# Carbonic anhydrase and a strand-and-helix minibinder: a study in substitutions

The target is a carbonic anhydrase from the Parcubacteria group, possibly one domain of a longer protein. Carbonic anhydrases catalyze the interconversion of carbon dioxide and bicarbonate. The binder is a 67-residue minibinder.

Target sequence: MSSVSKGHTCEALVLMCIDFRFRENVQENLKAKGIKSYDIMAFPGASLGLSSDSNPAQKPLLNAITISKNLHNIQRVVIVDHEDCGAYGGSSNFVSLDEEKAEHREKMILAARAVKAEVDLPIETWLARLDGTLEAL

Starting binder sequence: GLPIIIIIGRYGDDDEIDEEEAKKFFKEFKKFAKENGFDPDDEDDEIILNVYNGDDFTPKEWRFSDS

Here is the predicted structure of the unmutated complex.
Amino acid sequence: MSSVSKGHTCEALVLMCIDFRFRENVQENLKAKGIKSYDIMAFPGASLGLSSDSNPAQKPLLNAITISKNLHNIQRVVIVDHEDCGAYGGSSNFVSLDEEKAEHREKMILAARAVKAEVDLPIETWLARLDGTLEAL
Amino acid sequence: GLPIIIIIGRYGDDDEIDEEEAKKFFKEFKKFAKENGFDPDDEDDEIILNVYNGDDFTPKEWRFSDS
Repeated sequence: MSSVSKGHTCEALVLMCIDFRFRENVQENLKAKGIKSYDIMAFPGASLGLSSDSNPAQKPLLNAITISKNLHNIQRVVIVDHEDCGAYGGSSNFVSLDEEKAEHREKMILAARAVKAEVDLPIETWLARLDGTLEAL
Repeated sequence: GLPIIIIIGRYGDDDEIDEEEAKKFFKEFKKFAKENGFDPDDEDDEIILNVYNGDDFTPKEWRFSDS
């Protein structure tokens, strides 16, 4: 590990979807939580890439997280899914917001389990809402 | 199938991913990808990393298939 003056460490790695509608709101909410510097990893469906070992993206995403830990000394992993996600078929694919949240919760539980098995770091899971807030799932 | 595309960036007031840091990240990523059975000569296994350079979000692109 390098020693003294390094601009290469940050608080977290944040996994989020490629949907640009939520980028700014996520940044504002994380800043309000005291997470001011982080690596961003964007992938369609966010947690969906990590929720199954039959998803070919799982290992590449886990590898990137491990690299972020080793090179940037991140202290936590933050997984941010979002409302009306195209990878889930949009909000219209669900009979209610409660059912939409339940599906995201299930995938984020599985994703967090996969991350924990790879790195021993705290893991946060949030749903970015269309109203601009982050909701803990 | 289609290539796996992962976008990597950095948010922080005084922090950027410079070329040396991006090369280290890419080198480590290639090592892990090979250890997990990804074939650098197979277009269906291609992983594209788009790395943002600071707050202006000017991406630098590295492909897994690059040596």

The site on the target combined an exposed strand, Y38 to F43, with helical residues running from A57 to H72 and a loop at G7 to C10. Much of it was greasy (M41, P60, L61, A64, I67, L71), with polar or charged points at R23, D39 and H72.

The binder met it with two elements. Its first strand lay along the target strand, where I7, G9 and Y11 made backbone hydrogen bonds to A42, I40 and Y38. Its first helix set F25, F29 and F32 against the target's helical residues. Between them, R10 formed a salt bridge with D39.

All structures and binding outcomes described here were computed; none was measured. Each variant was compared with the reference, the best design so far, which at first was the starting binder.

## D15->V

Computed for D15->V: essentially unaltered binding to the target. The reference stayed as it was. D15, in the loop after the first strand, had only grazed the target's H8, T9 and S37; V15 grazed G7 and S37. R10 exchanged its hydrogen bond to H72 for one to the backbone of H8. With so little contact at stake, losing the acid's charge plausibly mattered little here.

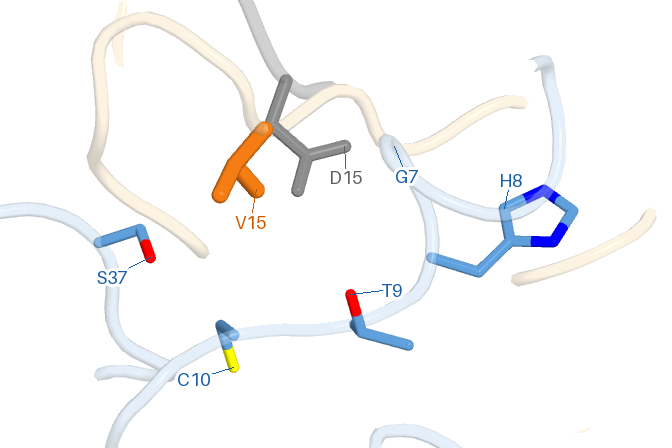
D15->V near target residues G7, H8, T9, C10 and S37, with the old side chain in gray, the new one in orange and the target in blue. Dashes in these pictures mark polar contacts in a single prediction; the text goes by what most predictions agree on, which may be fewer bonds.

## I4->T

With I4->T in place, the binder was predicted to underperform the reference, which was kept. I4, on the first strand, had packed against the target's P56 and A57. With threonine there, the model no longer placed the binder confidently. Threonine is smaller and more polar than isoleucine, so it probably suited this greasy patch less well.

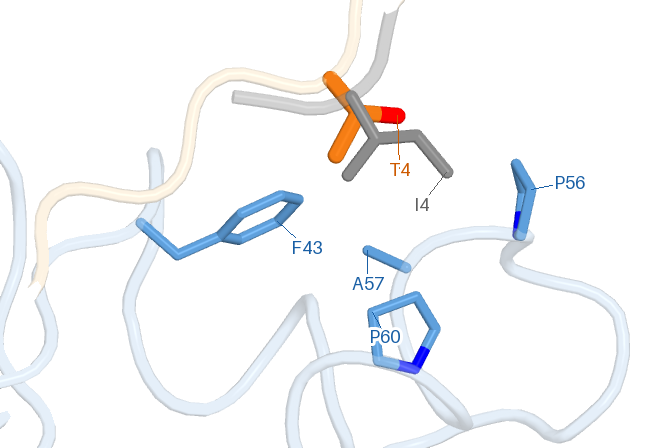
I4->T beside target residues F43, P56, A57 and P60.

## K24->D with F57->Y

In silico, K24->D and F57->Y together left expected affinity about the same, and neither was carried forward. K24, on the first helix, had packed against the target's L71, which D24 only brushed. F57, in a loop, had no steady target contact, and neither did Y57. F25 gained contact with H72. The lysine's contact was apparently dispensable in this pairing.

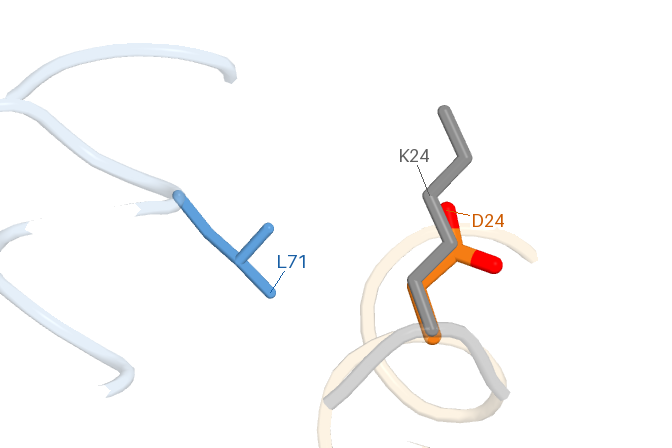
K24->D facing target residue L71.

## D18->V with F29->H

Carrying D18->V and F29->H, the binder was, by prediction, severely impaired in binding relative to the reference, which stood. D18 had merely skimmed the target's H8, whereas F29, on the first helix, had packed against P60, N63 and I67. The model found no dependable placement for the double variant. Histidine is more polar than phenylalanine and may have suited the greasy part of this surface poorly, though the pair cannot be separated.

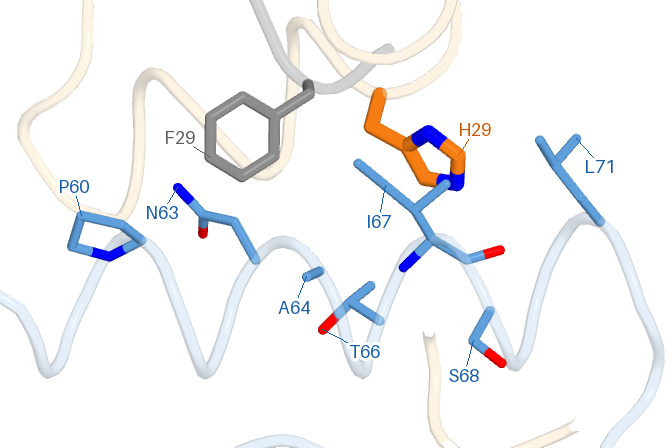
F29->H laid onto the earlier design's pose, near target residues P60, N63, A64, T66, I67, S68 and L71.

## I6->Y

The I6->Y variant, set against the reference, was a weaker predicted binder of the target, and the substitution was dropped. I6, on the first strand, had packed against the target's M41, P60 and L61. Y6 had no reliable modelled position. Tyrosine is larger and carries a polar hydroxyl, so it may not have fitted where isoleucine had.

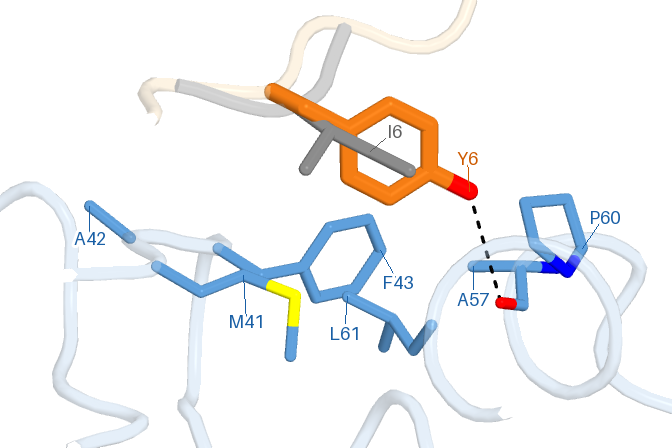
I6->Y near target residues M41, A42, F43, A57, P60 and L61.

## E16->R with E21->I

The variant with E16->R and E21->I looked, in the model, like a far worse binder than the reference, which did not change. E16 had lightly touched the target's H8. E21, on the first helix, had packed against H8 and H72 and hydrogen-bonded to H72. Confidence in the complex was lost. Isoleucine cannot replace a side-chain hydrogen bond, which may have contributed, but E16->R changed at the same time.

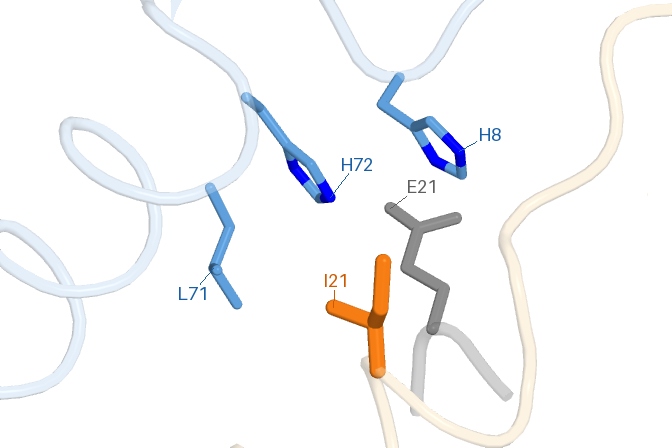
E21->I near target residues H8, L71 and H72.

## R10->M

Computed for R10->M: about the same binding to the target, so the reference was retained. R10, on the first strand, had packed against the target's Y38 and D39, with a salt bridge to D39 and a hydrogen bond to H72. M10 kept only packing on H72. Elsewhere, F57 gained contact with R23, while I8 lost M41 and E21 lost its packing on H72. Methionine has no charge to offer D39, yet the contacts do not show what offset that loss.

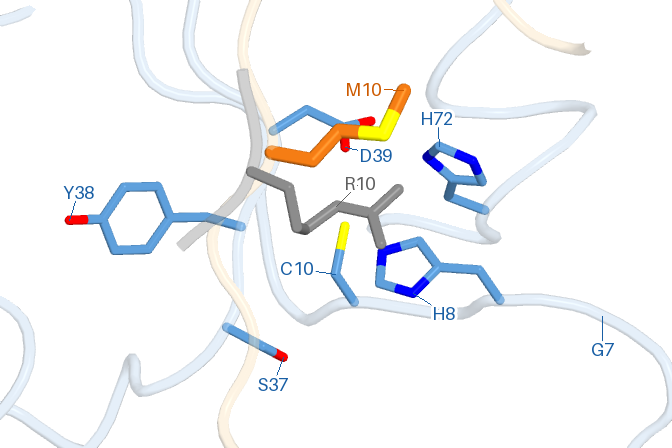
R10->M among target residues G7, H8, C10, S37, Y38, D39 and H72.

## F29->L

With F29->L in place, the binder was predicted to outbind the reference by a wide margin, and L29 was carried forward. F29 had packed against the target's P60, N63 and I67; L29 packed against N63, A64 and I67. The smaller side chain stayed greasy, which may have suited this surface. Even so, I8 lost M41 and E21 lost its packing on H72, so the contacts alone do not explain so large a gain.

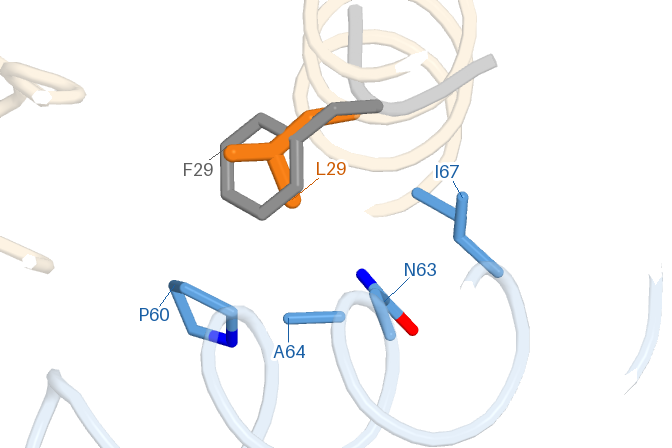
F29->L against target residues P60, N63, A64 and I67.

## I4->V

In silico, I4->V sharply lowered expected affinity for the target, and I4 was kept in the L29 reference. V4 retained the packing on the target's P56 and A57 and added P60. F32 also gained T66, although L29 lost A64. Valine is greasy but smaller than isoleucine. That lost bulk may have mattered, but the contacts do not account for the size of the drop.

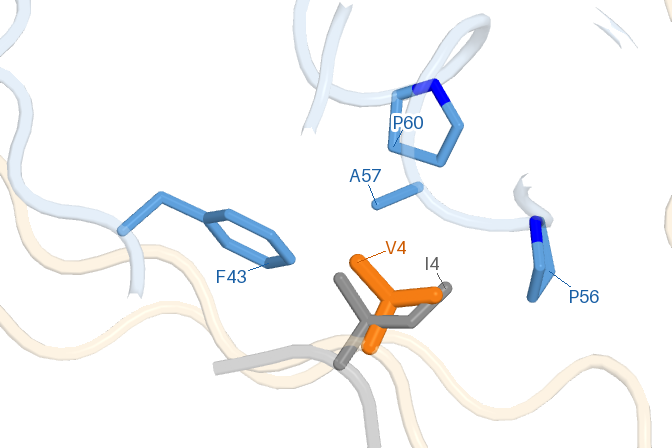
I4->V beside target residues F43, P56, A57 and P60.

## G9->E

Carrying G9->E, the binder was, by prediction, much impaired in binding relative to the reference, which held. G9, on the first strand, had made a backbone hydrogen bond with the target's I40. E9 preserved it and added a salt bridge with R23. Y11 also gained I40, and F25 replaced K24 in packing on L71. The apparent gains did not explain the outcome; one possibility is that a large, charged side chain was costly where glycine had none.

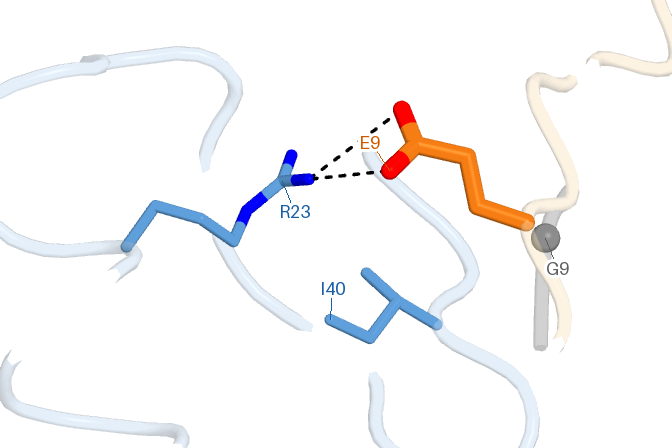
G9->E near target residues R23 and I40.

## R10->T

The R10->T variant, set against the reference, was a far weaker predicted binder of the target, so R10 remained. In the L29 reference, R10's main contact was its salt bridge with the target's D39. With T10, the binder had no trustworthy placement. Threonine is short and uncharged, so it could not maintain that bridge. This is only a partial explanation, since methionine had been tolerated in the starting binder.

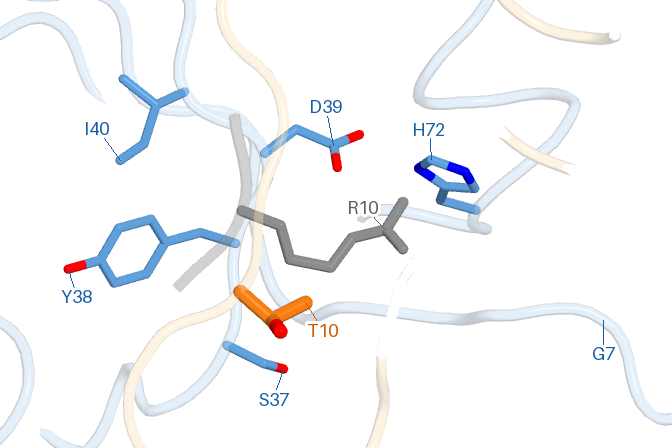
R10->T near target residues G7, S37, Y38, D39, I40 and H72.

## I6->K with R10->M

The variant with I6->K and R10->M looked, in the model, like a far worse binder than the reference, which was left alone. I6 had packed against the target's M41, P60 and L61, and R10 had bridged to D39. Neither replacement was confidently placed. Lysine brought a charge to a greasy patch, a likely handicap, but the two substitutions were not isolated.

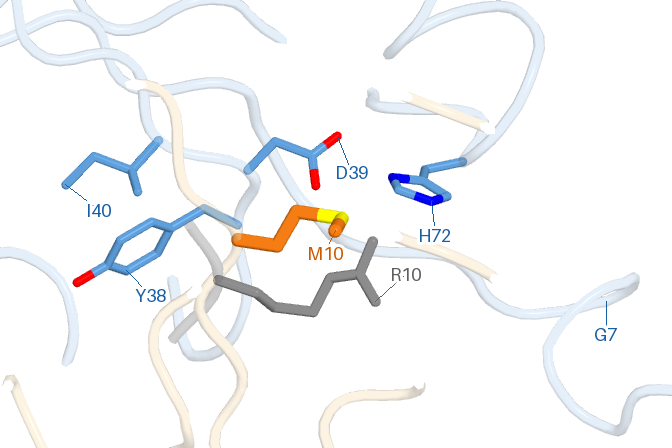
R10->M near target residues G7, Y38, D39, I40 and H72.

## I17->F with E28->Q

Computed for I17->F and E28->Q: tighter binding to the target. Both joined L29 in the reference. I17, in the loop before the first helix, had no steady contact; F17 packed against the target's H72. On the helix, E28 had packed against I67, and Q28 reached both I67 and L71. R10 gained a hydrogen bond to the backbone of H8 and packing on C10 and Y38. An added aromatic surface and a removed charge may each have helped, but their shares are unknown.

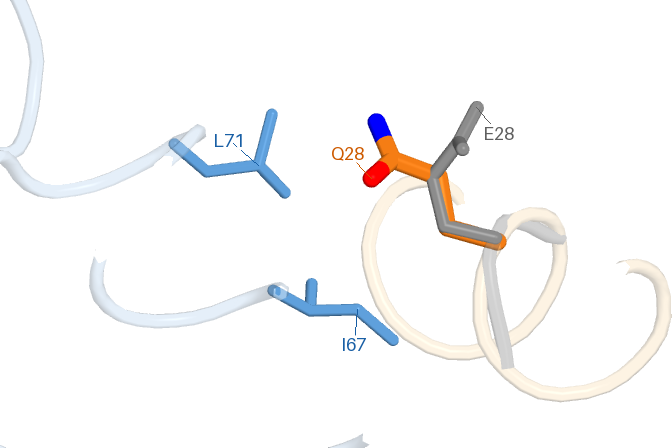
E28->Q near target residues I67 and L71.

## I4->V with D15->V

With I4->V and D15->V in place, the binder was predicted to underperform the reference by a wide margin; neither was adopted. V4 packed against the target's P56, A57 and P60, while V15 only grazed T9 and S37. R10 lost Y38 and its hydrogen bond to H72, though it packed on H72 instead, and L29 lost A64. Valine's smaller size at position 4 may again have counted, but this pair could not show which change did the harm.

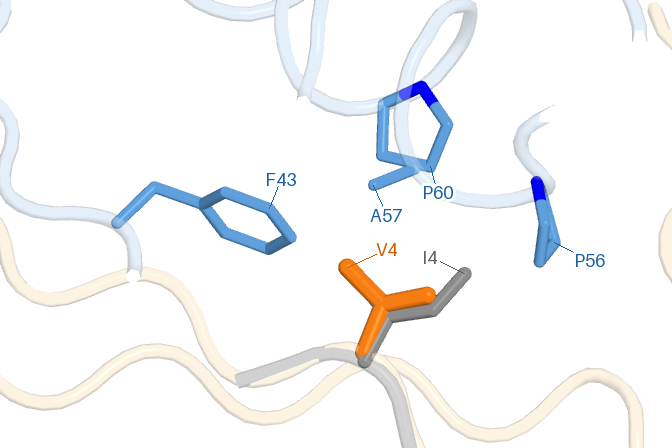
I4->V beside target residues F43, P56, A57 and P60, in the variant that also carried D15->V.

## D15->V in the F17, Q28, L29 reference

In silico, D15->V alone greatly lowered expected affinity for the target, and D15 was retained. The residue itself went from grazing the target's G7 and H8 to grazing S37. The larger shift was at R10, which lost C10, Y38 and its hydrogen bond to H72 while packing on H8 and H72. D18 gained H8. Losing the acid's charge may have disturbed this polar corner, but the same substitution had been neutral in the starting binder, so its effect depended on background.

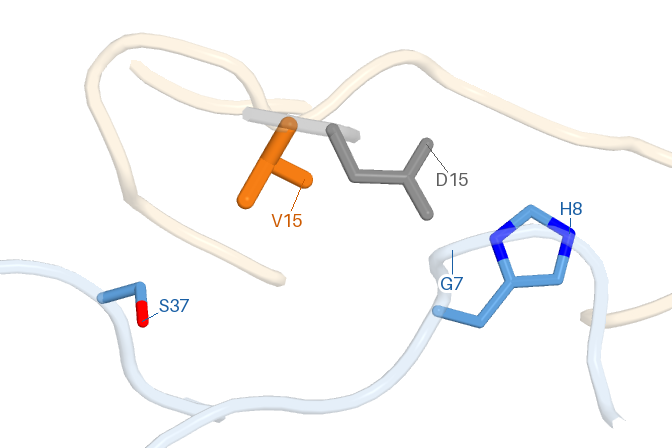
D15->V near target residues G7, H8 and S37.

## R10->S with E21->R

Carrying R10->S and E21->R, the binder was, by prediction, severely impaired in binding relative to the reference, which persisted. R10 had bridged to the target's D39, hydrogen-bonded to H72 and the backbone of H8, and packed on C10 and Y38. S10 only skimmed Y38, D39 and I40. R21 formed its own salt bridge with D39 but lost E21's hydrogen bond to H72. Contacts from Y11 to I40, F17 to H72 and L29 to A64 also vanished. Uncharged serine could not replace arginine's bridge, though the joint change leaves the blame shared.

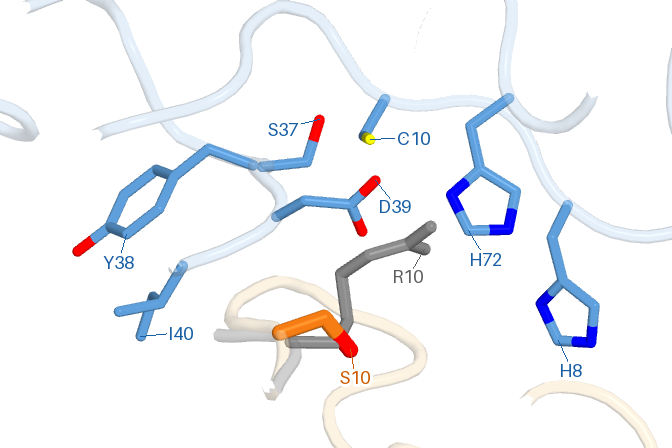
R10->S among target residues H8, C10, S37, Y38, D39, I40 and H72.

## G9->S with N36->D

The variant with G9->S and N36->D, set against the reference, was a roughly equivalent predicted binder of the target, and neither substitution was taken up. S9 kept the backbone hydrogen bond with the target's I40. On the helix, D36 still packed against K59 and gained a hydrogen bond to N63. F25 gained H72, while R10 lost the backbone of H8 and Y11 lost I40. Serine's small size may explain why it was accommodated.

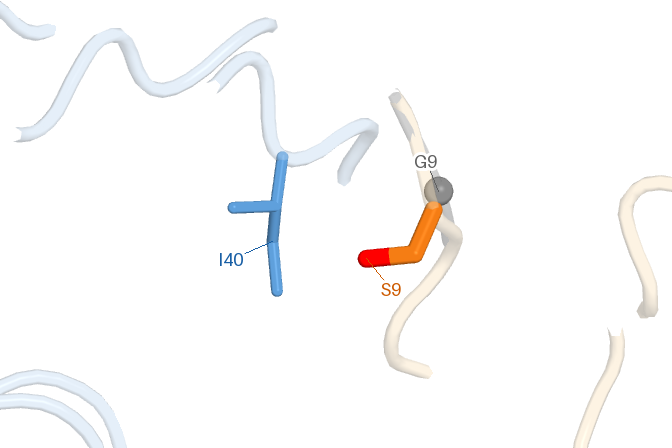
G9->S near target residue I40.

## I8->E with F17->W

The variant with I8->E and F17->W looked, in the model, like a far worse binder than the reference, which was unaffected. I8, on the first strand, had just grazed the target's I40, and F17 had packed against H72. Confident placement was lost with both changes. Glutamate put a charge where a greasy residue had been, a plausible fault, but the larger tryptophan could also have contributed.

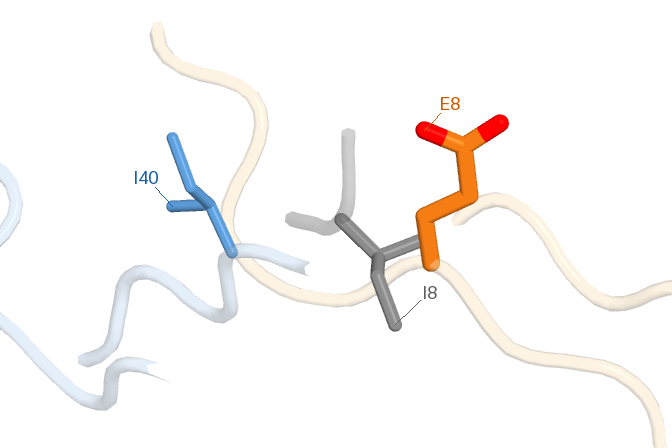
I8->E near target residue I40.

## I7->T with F32->W

Computed for I7->T and F32->W: nearly unaltered binding to the target, and the reference remained. T7 kept both the backbone hydrogen bond and the packing with the target's A42. On the helix, F32 had packed against N63 and I67; W32 covered K59, P60 and N63. L29 lost N63 and A64, and N36 lost K59. Tryptophan is also aromatic, which may be why it could serve here.

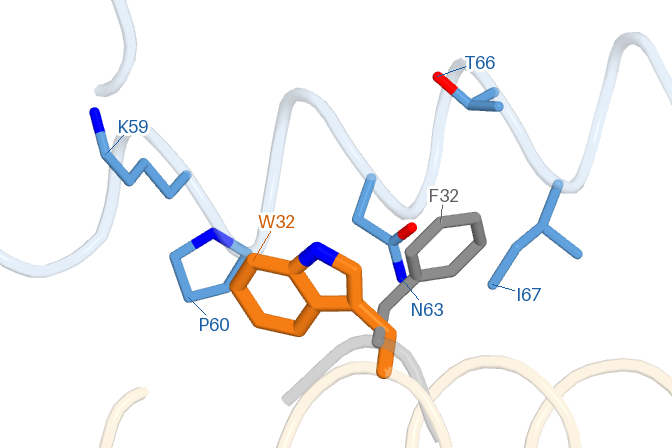
F32->W near target residues K59, P60, N63, T66 and I67.

## The best design

The best design carried F29->L, I17->F and E28->Q, and was predicted to bind far better than the starting binder.

Final binder sequence: GLPIIIIIGRYGDDDEFDEEEAKKFFKQLKKFAKENGFDPDDEDDEIILNVYNGDDFTPKEWRFSDS

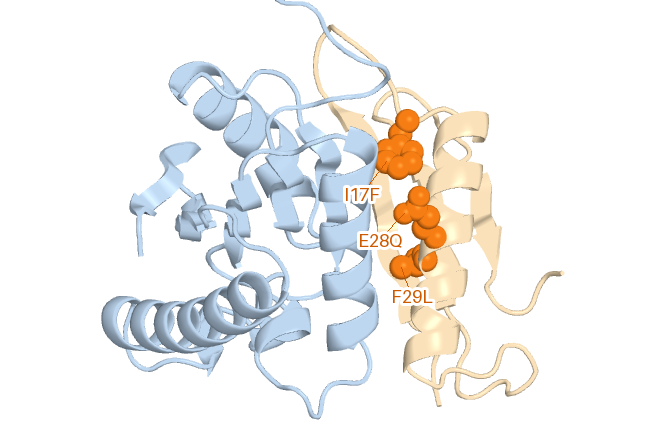
The whole final complex, with the target in pale blue, the binder in pale orange and the side chains that differ from the start as orange spheres.

## What this target wants from a binder

The predictions favor a greasy first strand. Isoleucine at position 4 outperformed both threonine and valine, so its full size seems worth keeping beside the target's P56 and A57. I6 suits M41, P60 and L61; tyrosine was predicted worse there, and lysine failed alongside another change. Position 7 tolerated threonine in a pair. Position 9 is best kept small: glutamate fared badly, while serine was neutral in company.

Arginine at position 10 is the safest match for D39. Methionine was neutral in the starting binder, but threonine was strongly disfavored once L29 was present. Nearby, D15 is best retained with the final side chains, and E21 is a sensible partner for H72, though it was only ever changed with other residues.

On the helix, leucine at position 29 is the clearest single gain, set against N63, A64 and I67. Position 32 favors an aromatic side chain. F17 near H72 and Q28 near I67 and L71 are favored as a pair, their separate merits unresolved.

The predictions advise against bulk or charge at position 9 and against trimming I4. They also advise against judging by contacts alone: E9 gained a salt bridge and V4 an extra neighbor, yet both were predicted to bind far worse.